# Side-chain swaps in an antibody Fv against a Pantoea DUF1330 protein

The target is a DUF1330 domain-containing protein from Pantoea.

Target sequence: MSAYVVFIRDNTLNDDEMAIYAEKAGQARGDHPITPLAFYGELETLEGQEAEGVVILEFPTREAAHAWYDSPEYQAAKVHRLKGANYRAILVQGVDK

Starting Fv: VH: EVQLQQSGPDLVKPGASVKISCKTSGYTRTYSKLHWVKQSHGKSLEWIGGIFLEGTVGSYNQKFKDKATMTVDKSSSTGYMELRSLTSEDSAVYYCTRKFVEMFLPKERPYWGQGTLVTVSS VL: DIQMTQTTSSLSASLGDRVTITCSASQGVKRNLNWYQQKPDGTVKLLIYYADELQSGVPSRFSGSGSGTDYSLTISNLEPEDIATYYCQQRYNDPVTFGGGTKLEIK

Predicted structure:
């Protein structure tokens, strides 16, 4: 059963830190089984709080999502993401298909 | 297809400085980094450093930190590299190349400039 | 610094041949490995990124493989326009480093 990580960027705080994050997150891909379903595509807020951007990543399992998120490479990138913008990051279990 | 456009070749004297420009397309949908690469005649490619087009943050190869200074003019989407205290060892072709920095890179060709020949003669 | 080694500096092959160029890193680069083609006129083009992903507009006769420290570029049906020097590059750690290049010539 697939699992999904949803990143919602509410607002950018520091473009320099976000640029460093983007580079380091790309380097953190490695052999992790990540399938991007949305990657900062054009968005429309239908209701509620506005968002600047959304990323949706699909993993084959919840464990695979954790292996990527907790990897040393991604954790190094995350330091810069937290300085660069306000995000919500949510791991959610997919439905059976 | 739009290429990066570099300034023309320079013939310079030892001890002088040169500033090479690299005009980009100005596309800013995603973060990107402008890299500078040196190639001496008959030699491999050697990374000088890279600077983010969206900010002032860059990193240098330690070998070049006292030789090169990278800057960006965001309004014109143009990067610059100044080489100082030139010697004959600095004679080379210098390339700029633009790389989008994303976890999942778009299927776009990273562009390389045409190269700028710098010749240091005494 | 991560050193990139291409032990073969030049290679001759016939049209239609399958050619493999190798690249070794002094430490693992977790597939942060690119292949570039430099034509004799100096023009540089990205062929492969992330070890095995084909760049848009690059002919499918080019492919990449490898993991850890050992990577390769394969050309499956050598064509006249493939006369060039091929460089590997790691992007895992700064400084970014290139291999020494492999010059490909056609008999």
């Amino acid at each position: 059963m697939s699992a999904y990580v949803v990143f919602i960027r509410d607002n950018t705080l520091n473009d320099d830190e976000m640029a460093i994050y983007a580079e380091k997150a790309g380097q953190a891909r490695g052999d992790h089984p990540i399938t991007p379903l949305a990657f900062y595509g054009e968005l429309e807020t239908l209701e509620g709080q506005e968002a600047e951007g959304v990323v949706i990543l699909e993993f084959p399992t919840r464990e695979a999502a954790h292996a990527w998120y907790d990897s040393p490479e991604y954790q190094a990138a995350k330091v810069h993401r937290l300085k660069g913008a306000n995000y919500r990051a949510i791991l959610v279990q997919g439905v059976d298909k | 297809e739009v290429q990066l456009q570099q300034s023309g070749p320079d013939l310079v004297k030892p001890g002088a400085s040169v500033k090479i420009s690299c005009k980009t397309s100005g596309y800013t949908r995603t973060y990107s980094k402008l890299h500078w690469v040196k190639q001496s005649h008959g030699k491999s490619l050697e990374w000088i450093g890279g600077i983010f087009l969206e900010g002032t943050v860059g990193s240098y190869n330690q070998k070049f930190k006292d030789k090169a200074t990278m800057t960006v003019d965001k309004s014109s989407s143009t990067g610059y590299m100044e080489l100082r205290s030139l010697t004959s060892e600095d004679s080379a072709v210098y390339y700029c190349t633009r790389k989008f920095v994303e976890m999942f890179l778009p299927k776009e060709r990273p562009y390389w400039g045409q190269g700028t020949l710098v010749t240091v003669s005494s | 610094d991560i050193q990139m080694t291409q032990t073969t500096s030049s290679l001759s092959a016939s049209l239609g041949d399958r050619v493999t160029i190798t690249c070794s890193a002094s430490q693992g680069v977790k597939r942060n490995l690119n292949w570039y083609q430099q034509k004799p006129d100096g023009t540089v083009k990205l062929l492969i990124y992330y070890a095995d992903e084909l760049q848009s507009g690059v002919p499918s006769r080019f492919s990449g493989s490898g993991s850890g420290t050992d990577y390769s570029l394969t050309i499956s049906n050598l064509e006249p326009e493939d006369i060039a020097t091929y460089y590997c590059q790691q992007r895992y750690n700064d400084p970014v480093t290139f291999g020494g290049g492999t010059k490909l010539e056609i008999k």

All structures and binding outcomes described here are computed predictions, and none has been measured.

## Round 1: H:F52K

Under H:F52K, the predicted affinity of the starting design falls sharply. (H: and L: mark the binder's heavy and light chains, target residues have no prefix, and each chain is numbered sequentially.) In CDR-H2, H:F52 lies against the helical residues A19, I20 and E23. The lysine variant cannot be placed reliably, but a flexible, charged chain is probably a poor substitute for a flat, nonpolar ring.

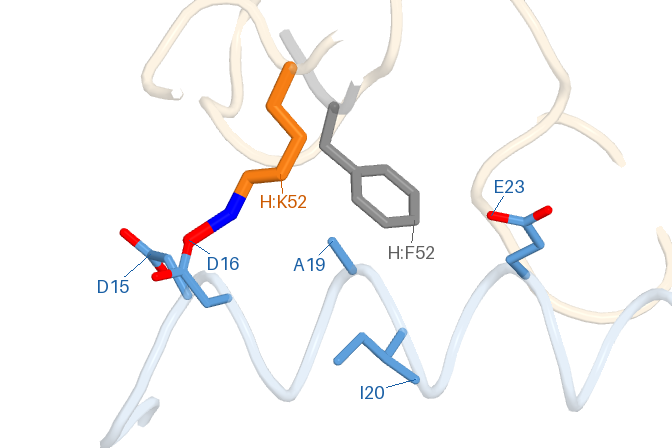
H:F52K near A19, I20 and E23, with the old side chain in gray, the new one in orange and target residues in blue. Throughout, dashed lines are the polar contacts of just the one model drawn; the discussion ignores those that don't recur across predictions.

## Round 2: H:E102V

Edited by H:E102V, the binder is predicted to bind far less strongly. H:E102, in CDR-H3, rests against F39 in a target loop. Valine might seem a natural partner for that ring, yet no dependable structure emerges. The glutamate's reach or charge may matter, or a β-branched residue may distort the CDR.

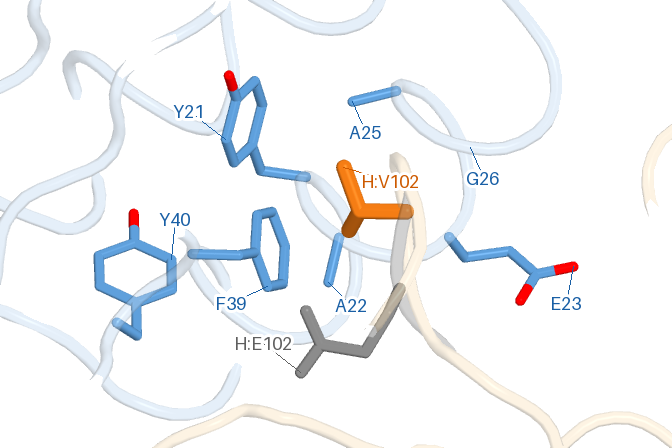
H:E102V, with target residues including A22, A25 and F39.

## Round 3: H:F52R

H:F52R is expected to weaken the complex greatly. Arginine could in principle pair with E23, but like lysine it leaves the binding geometry uncertain. Both results suggest that covering A19 and I20 with a nonpolar surface matters more here than adding positive charge.

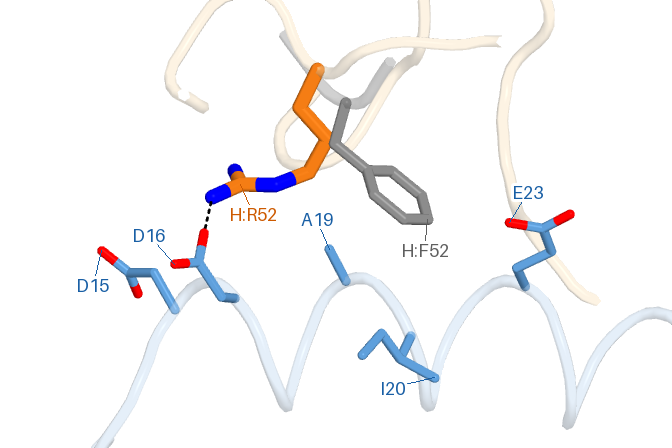
H:F52R beside D16, A19, I20 and E23.

## Round 4: H:M103Y

The H:M103Y variant shows essentially unchanged predicted binding and is not adopted. The CDR-H3 methionine touches A25, G26, F39 and W68. Tyrosine retains only F39, while nearby H:L105 also comes to rest on that ring, perhaps offsetting the loss.

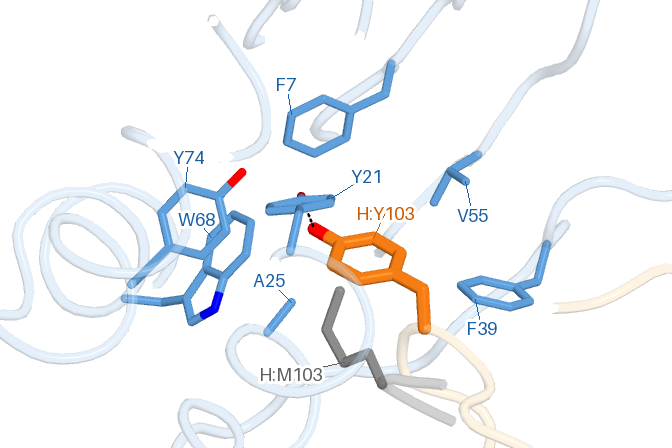
H:M103Y among target residues including A25, F39 and W68.

## Round 5: H:V101L

The H:V101L swap enhances computed affinity and enters the working design. The CDR-H3 valine meets A22 and E23, and the longer leucine also reaches A19. H:Y31 settles against D15, although H:V57 leaves I20 and H:M103 leaves A25 and W68. Fuller nonpolar coverage of the helix's small alanines plausibly explains the gain.

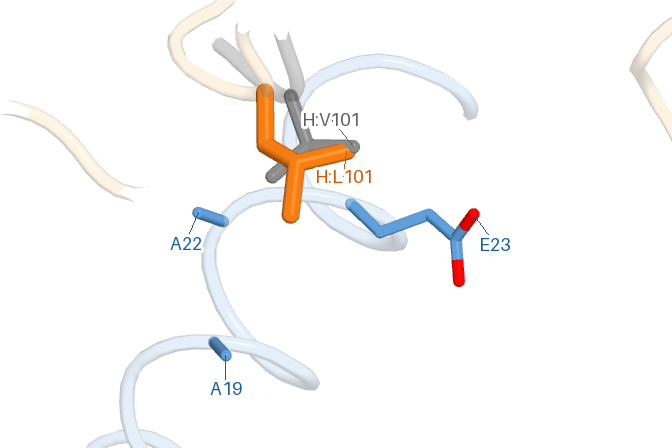
H:V101L against A19, A22 and E23.

## Round 6: H:E54N

The H:E54N variant is dropped, as it is predicted to bind worse than the working design. The CDR-H2 glutamate only grazes D15, and asparagine makes similarly faint contact with D15, D16 and A19. Removing a negative charge near aspartates would ordinarily seem helpful, and the contacts do not explain the decline.

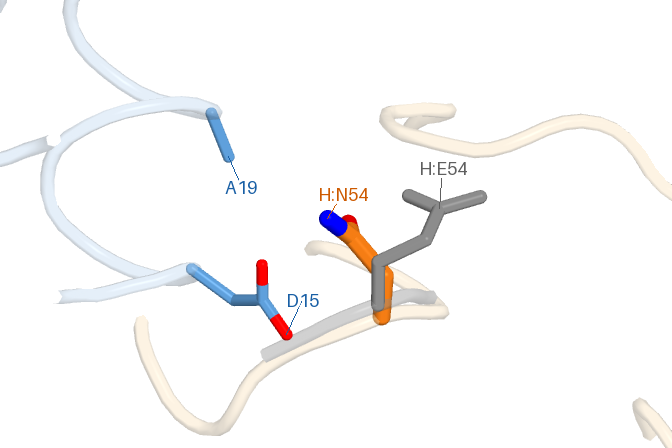
H:E54N near D15 and A19.

## Round 7: H:L101R

Under H:L101R, modelled affinity drops steeply. Leucine lies across A19, A22 and E23, whereas the arginine variant yields no trustworthy arrangement. Since valine and leucine are both accommodated, the site probably prefers a modest aliphatic group to a long cation, despite the neighboring E23.

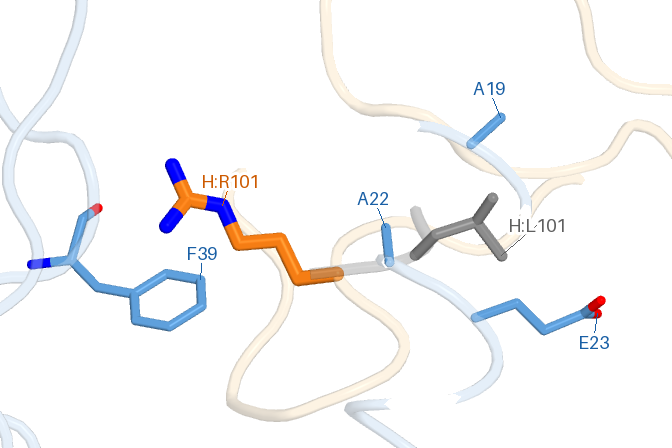
H:L101R laid onto the earlier design's pose, with A19, A22, E23 and F39.

## Round 8: H:M103E

With H:M103E, the binder is predicted to bind more strongly, and the swap joins H:V101L in the working design. Methionine, by now touching G26, R29 and F39, gives way to a glutamate lying against A22, A25 and F39. Its neighbor H:F104 moves from R29, I34 and P36 onto F7, V55 and W68. The glutamate forms no salt bridge, so the benefit may come from seating that phenylalanine in more hydrophobic surroundings.

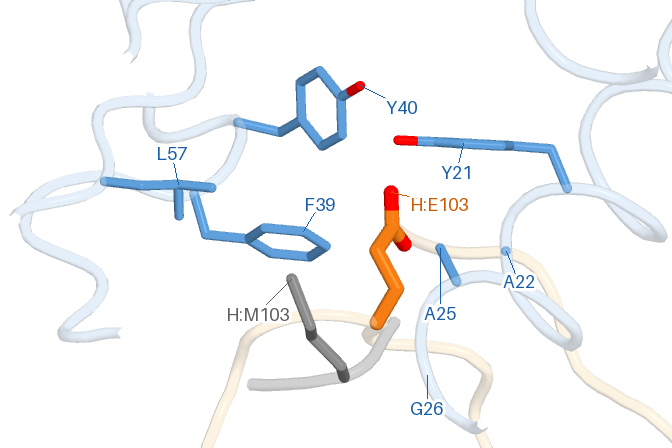
H:M103E with A22, A25, G26 and F39.

## Round 9: L:Y92H

L:Y92H is expected to destabilize the complex severely. The CDR-L3 tyrosine hydrogen-bonds to E73, while histidine instead bonds through its backbone to Q27. In the heavy chain, H:E103 loses A22, and H:F104 trades F7 and V55 for I34. The shorter side chain probably cannot reach E73, which may let the whole Fv shift.

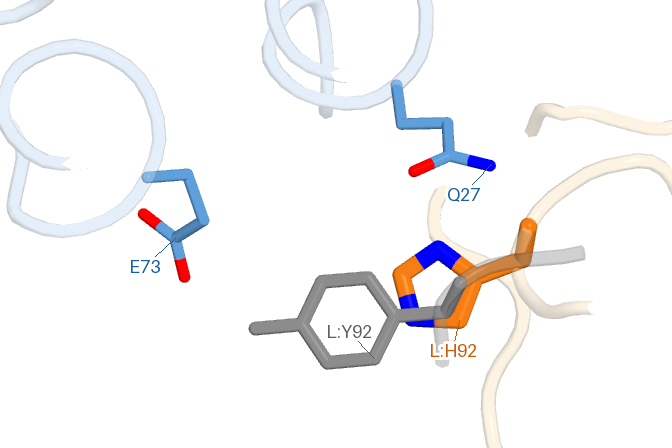
L:Y92H with Q27 and E73.

## Round 10: H:G55N

The H:G55N variant shows greatly reduced predicted binding. This CDR-H2 glycine scarcely meets D16. Asparagine presses against it, but H:T56 loses its backbone hydrogen bond to D16, H:V57 loses contact with the same residue, and H:L105 leaves P36. Glycine's small size or backbone freedom likely allows its neighbors to engage.

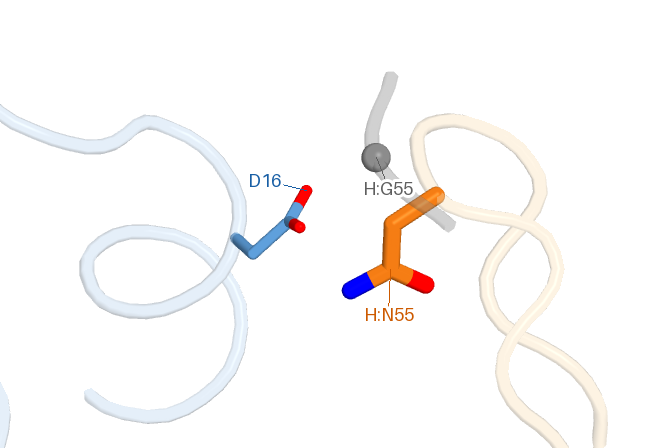
H:G55N beside D16.

## Round 11: H:L105I

The H:L105I swap sharply reduces computed affinity. Leucine at this CDR-H3 position spans P36 and F39, whereas isoleucine touches only P36. The two are equal in size and similarly hydrophobic, so shape is the likely cause: branching nearer the backbone appears to put F39 out of reach.

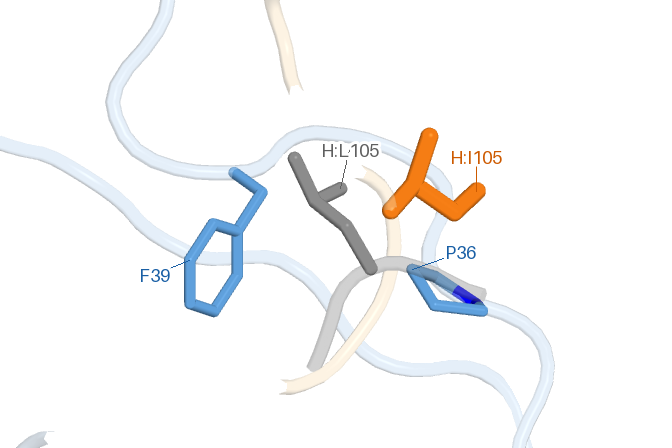
H:L105I with P36 and F39.

## Round 12: L:R91Y

The L:R91Y variant brings no clear gain or loss in predicted binding, so arginine stays. In CDR-L3, L:R91 hydrogen-bonds through its backbone to Q27, which tyrosine merely brushes. The salt bridges from L:K30 to E73 and from L:R31 to D31 also disappear, suggesting that these charge pairs add little net stability.

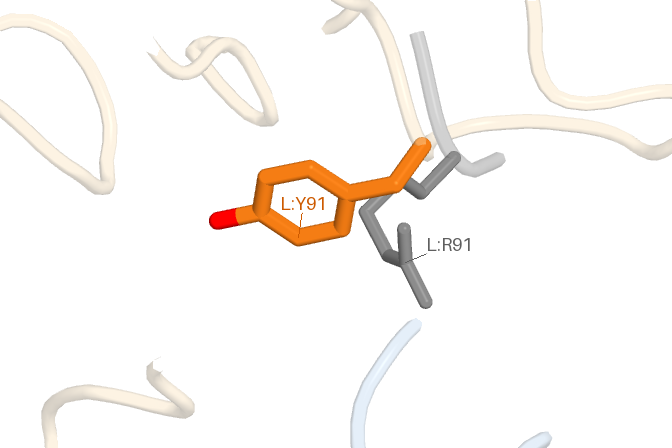
L:R91Y, with no target residue close enough to be drawn.

## Round 13: H:E103Q

Under H:E103Q, predicted affinity moves far downward. Glutamine abandons A22, A25 and F39 to lie against G26 and hydrogen-bond to its backbone. H:F104 withdraws from F7, V55 and W68 and returns to P36. This partial reversal of round 8 supports the inference that glutamate helps by positioning its neighbor, a role that an amide of similar size does not fill.

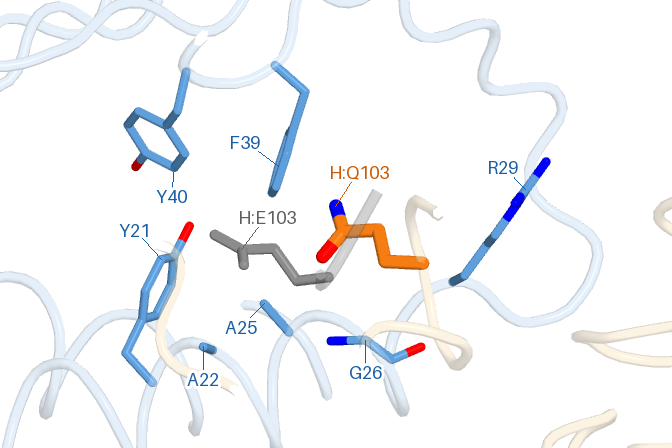
H:E103Q near A22, A25, G26, R29 and F39.

## Round 14: L:R31H

Edited by L:R31H, the binder is predicted to bind about as strongly, and the working design is unchanged. The CDR-L1 arginine forms a salt bridge with D31. Histidine gives this up but lies against both G30 and D31. As in round 12, the charge pair seems dispensable, perhaps because water competes for it.

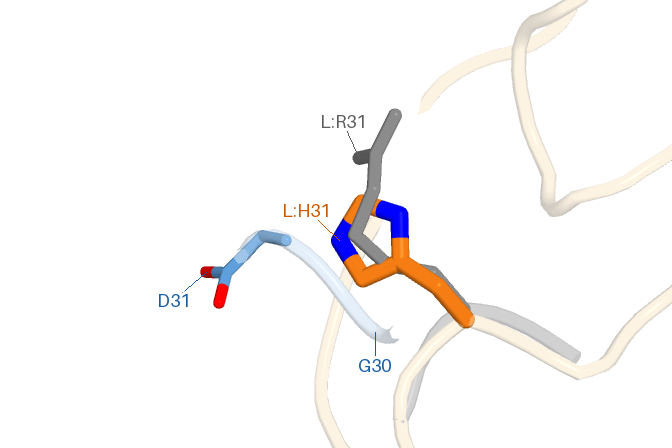
L:R31H beside G30 and D31.

## Round 15: L:Y50W

L:Y50W is expected to leave the complex about as stable, and it is not carried forward. The CDR-L2 tyrosine rests on R29 and hydrogen-bonds to the backbone of G26 and R29. Tryptophan loses those bonds but covers both residues, so its broader ring may compensate for the missing hydroxyl.

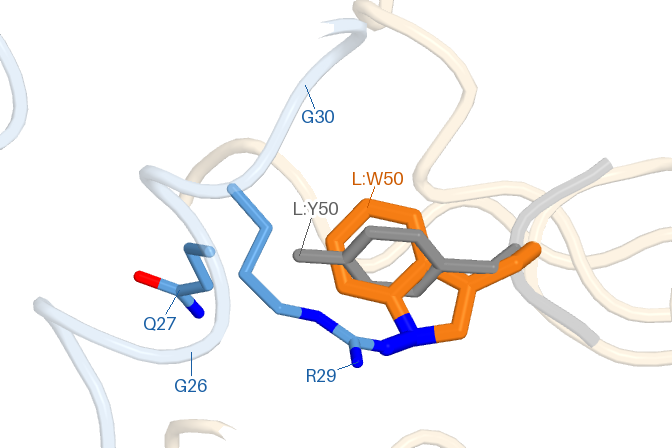
L:Y50W with G26, Q27, R29 and G30.

## The final design: H:V101L + H:M103E

The best design carries H:V101L + H:M103E. It is predicted to bind far better than the starting Fv, with moderate confidence in the modelled interface.

Final sequences: VH: EVQLQQSGPDLVKPGASVKISCKTSGYTRTYSKLHWVKQSHGKSLEWIGGIFLEGTVGSYNQKFKDKATMTVDKSSSTGYMELRSLTSEDSAVYYCTRKFLEEFLPKERPYWGQGTLVTVSS VL: DIQMTQTTSSLSASLGDRVTITCSASQGVKRNLNWYQQKPDGTVKLLIYYADELQSGVPSRFSGSGSGTDYSLTISNLEPEDIATYYCQQRYNDPVTFGGGTKLEIK

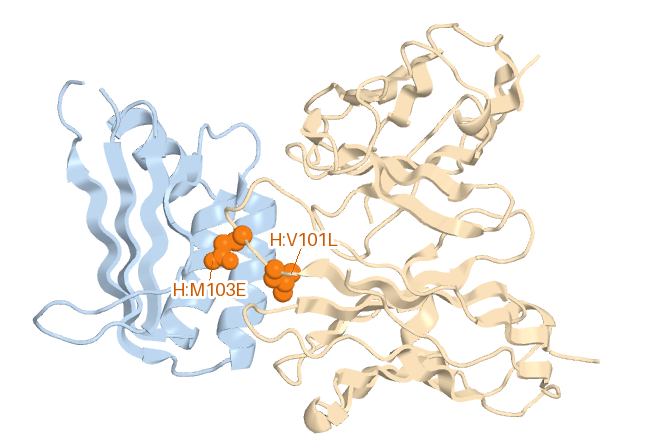
The whole final complex, with the target in pale blue, the binder in pale orange and the side chains changed by H:V101L + H:M103E as orange spheres.

## What the target wants from a binder

The predictions favor a closely fitted CDR-H3. Leucine at H:101 covers the helix around A22, glutamates at H:102 and H:103 lie against F39, and leucine at H:105 spans P36 and F39. The favored arrangement seats H:F104 among F7, F39, V55, L57 and W68, although that phenylalanine is never itself swapped.

Elsewhere, they favor phenylalanine at H:52 over A19 and I20, glutamate at H:54, glycine at H:55, and a tyrosine at L:92 that reaches E73. L:31, L:50 and L:91 each tolerate the one aromatic replacement tried, without benefit.

The predictions argue against cations at H:52 and H:101, even beside acidic target residues, and against β-branched residues at H:102 and H:105. Seemingly conservative swaps also warrant caution, since H:L105I and H:E103Q each carry a large predicted cost.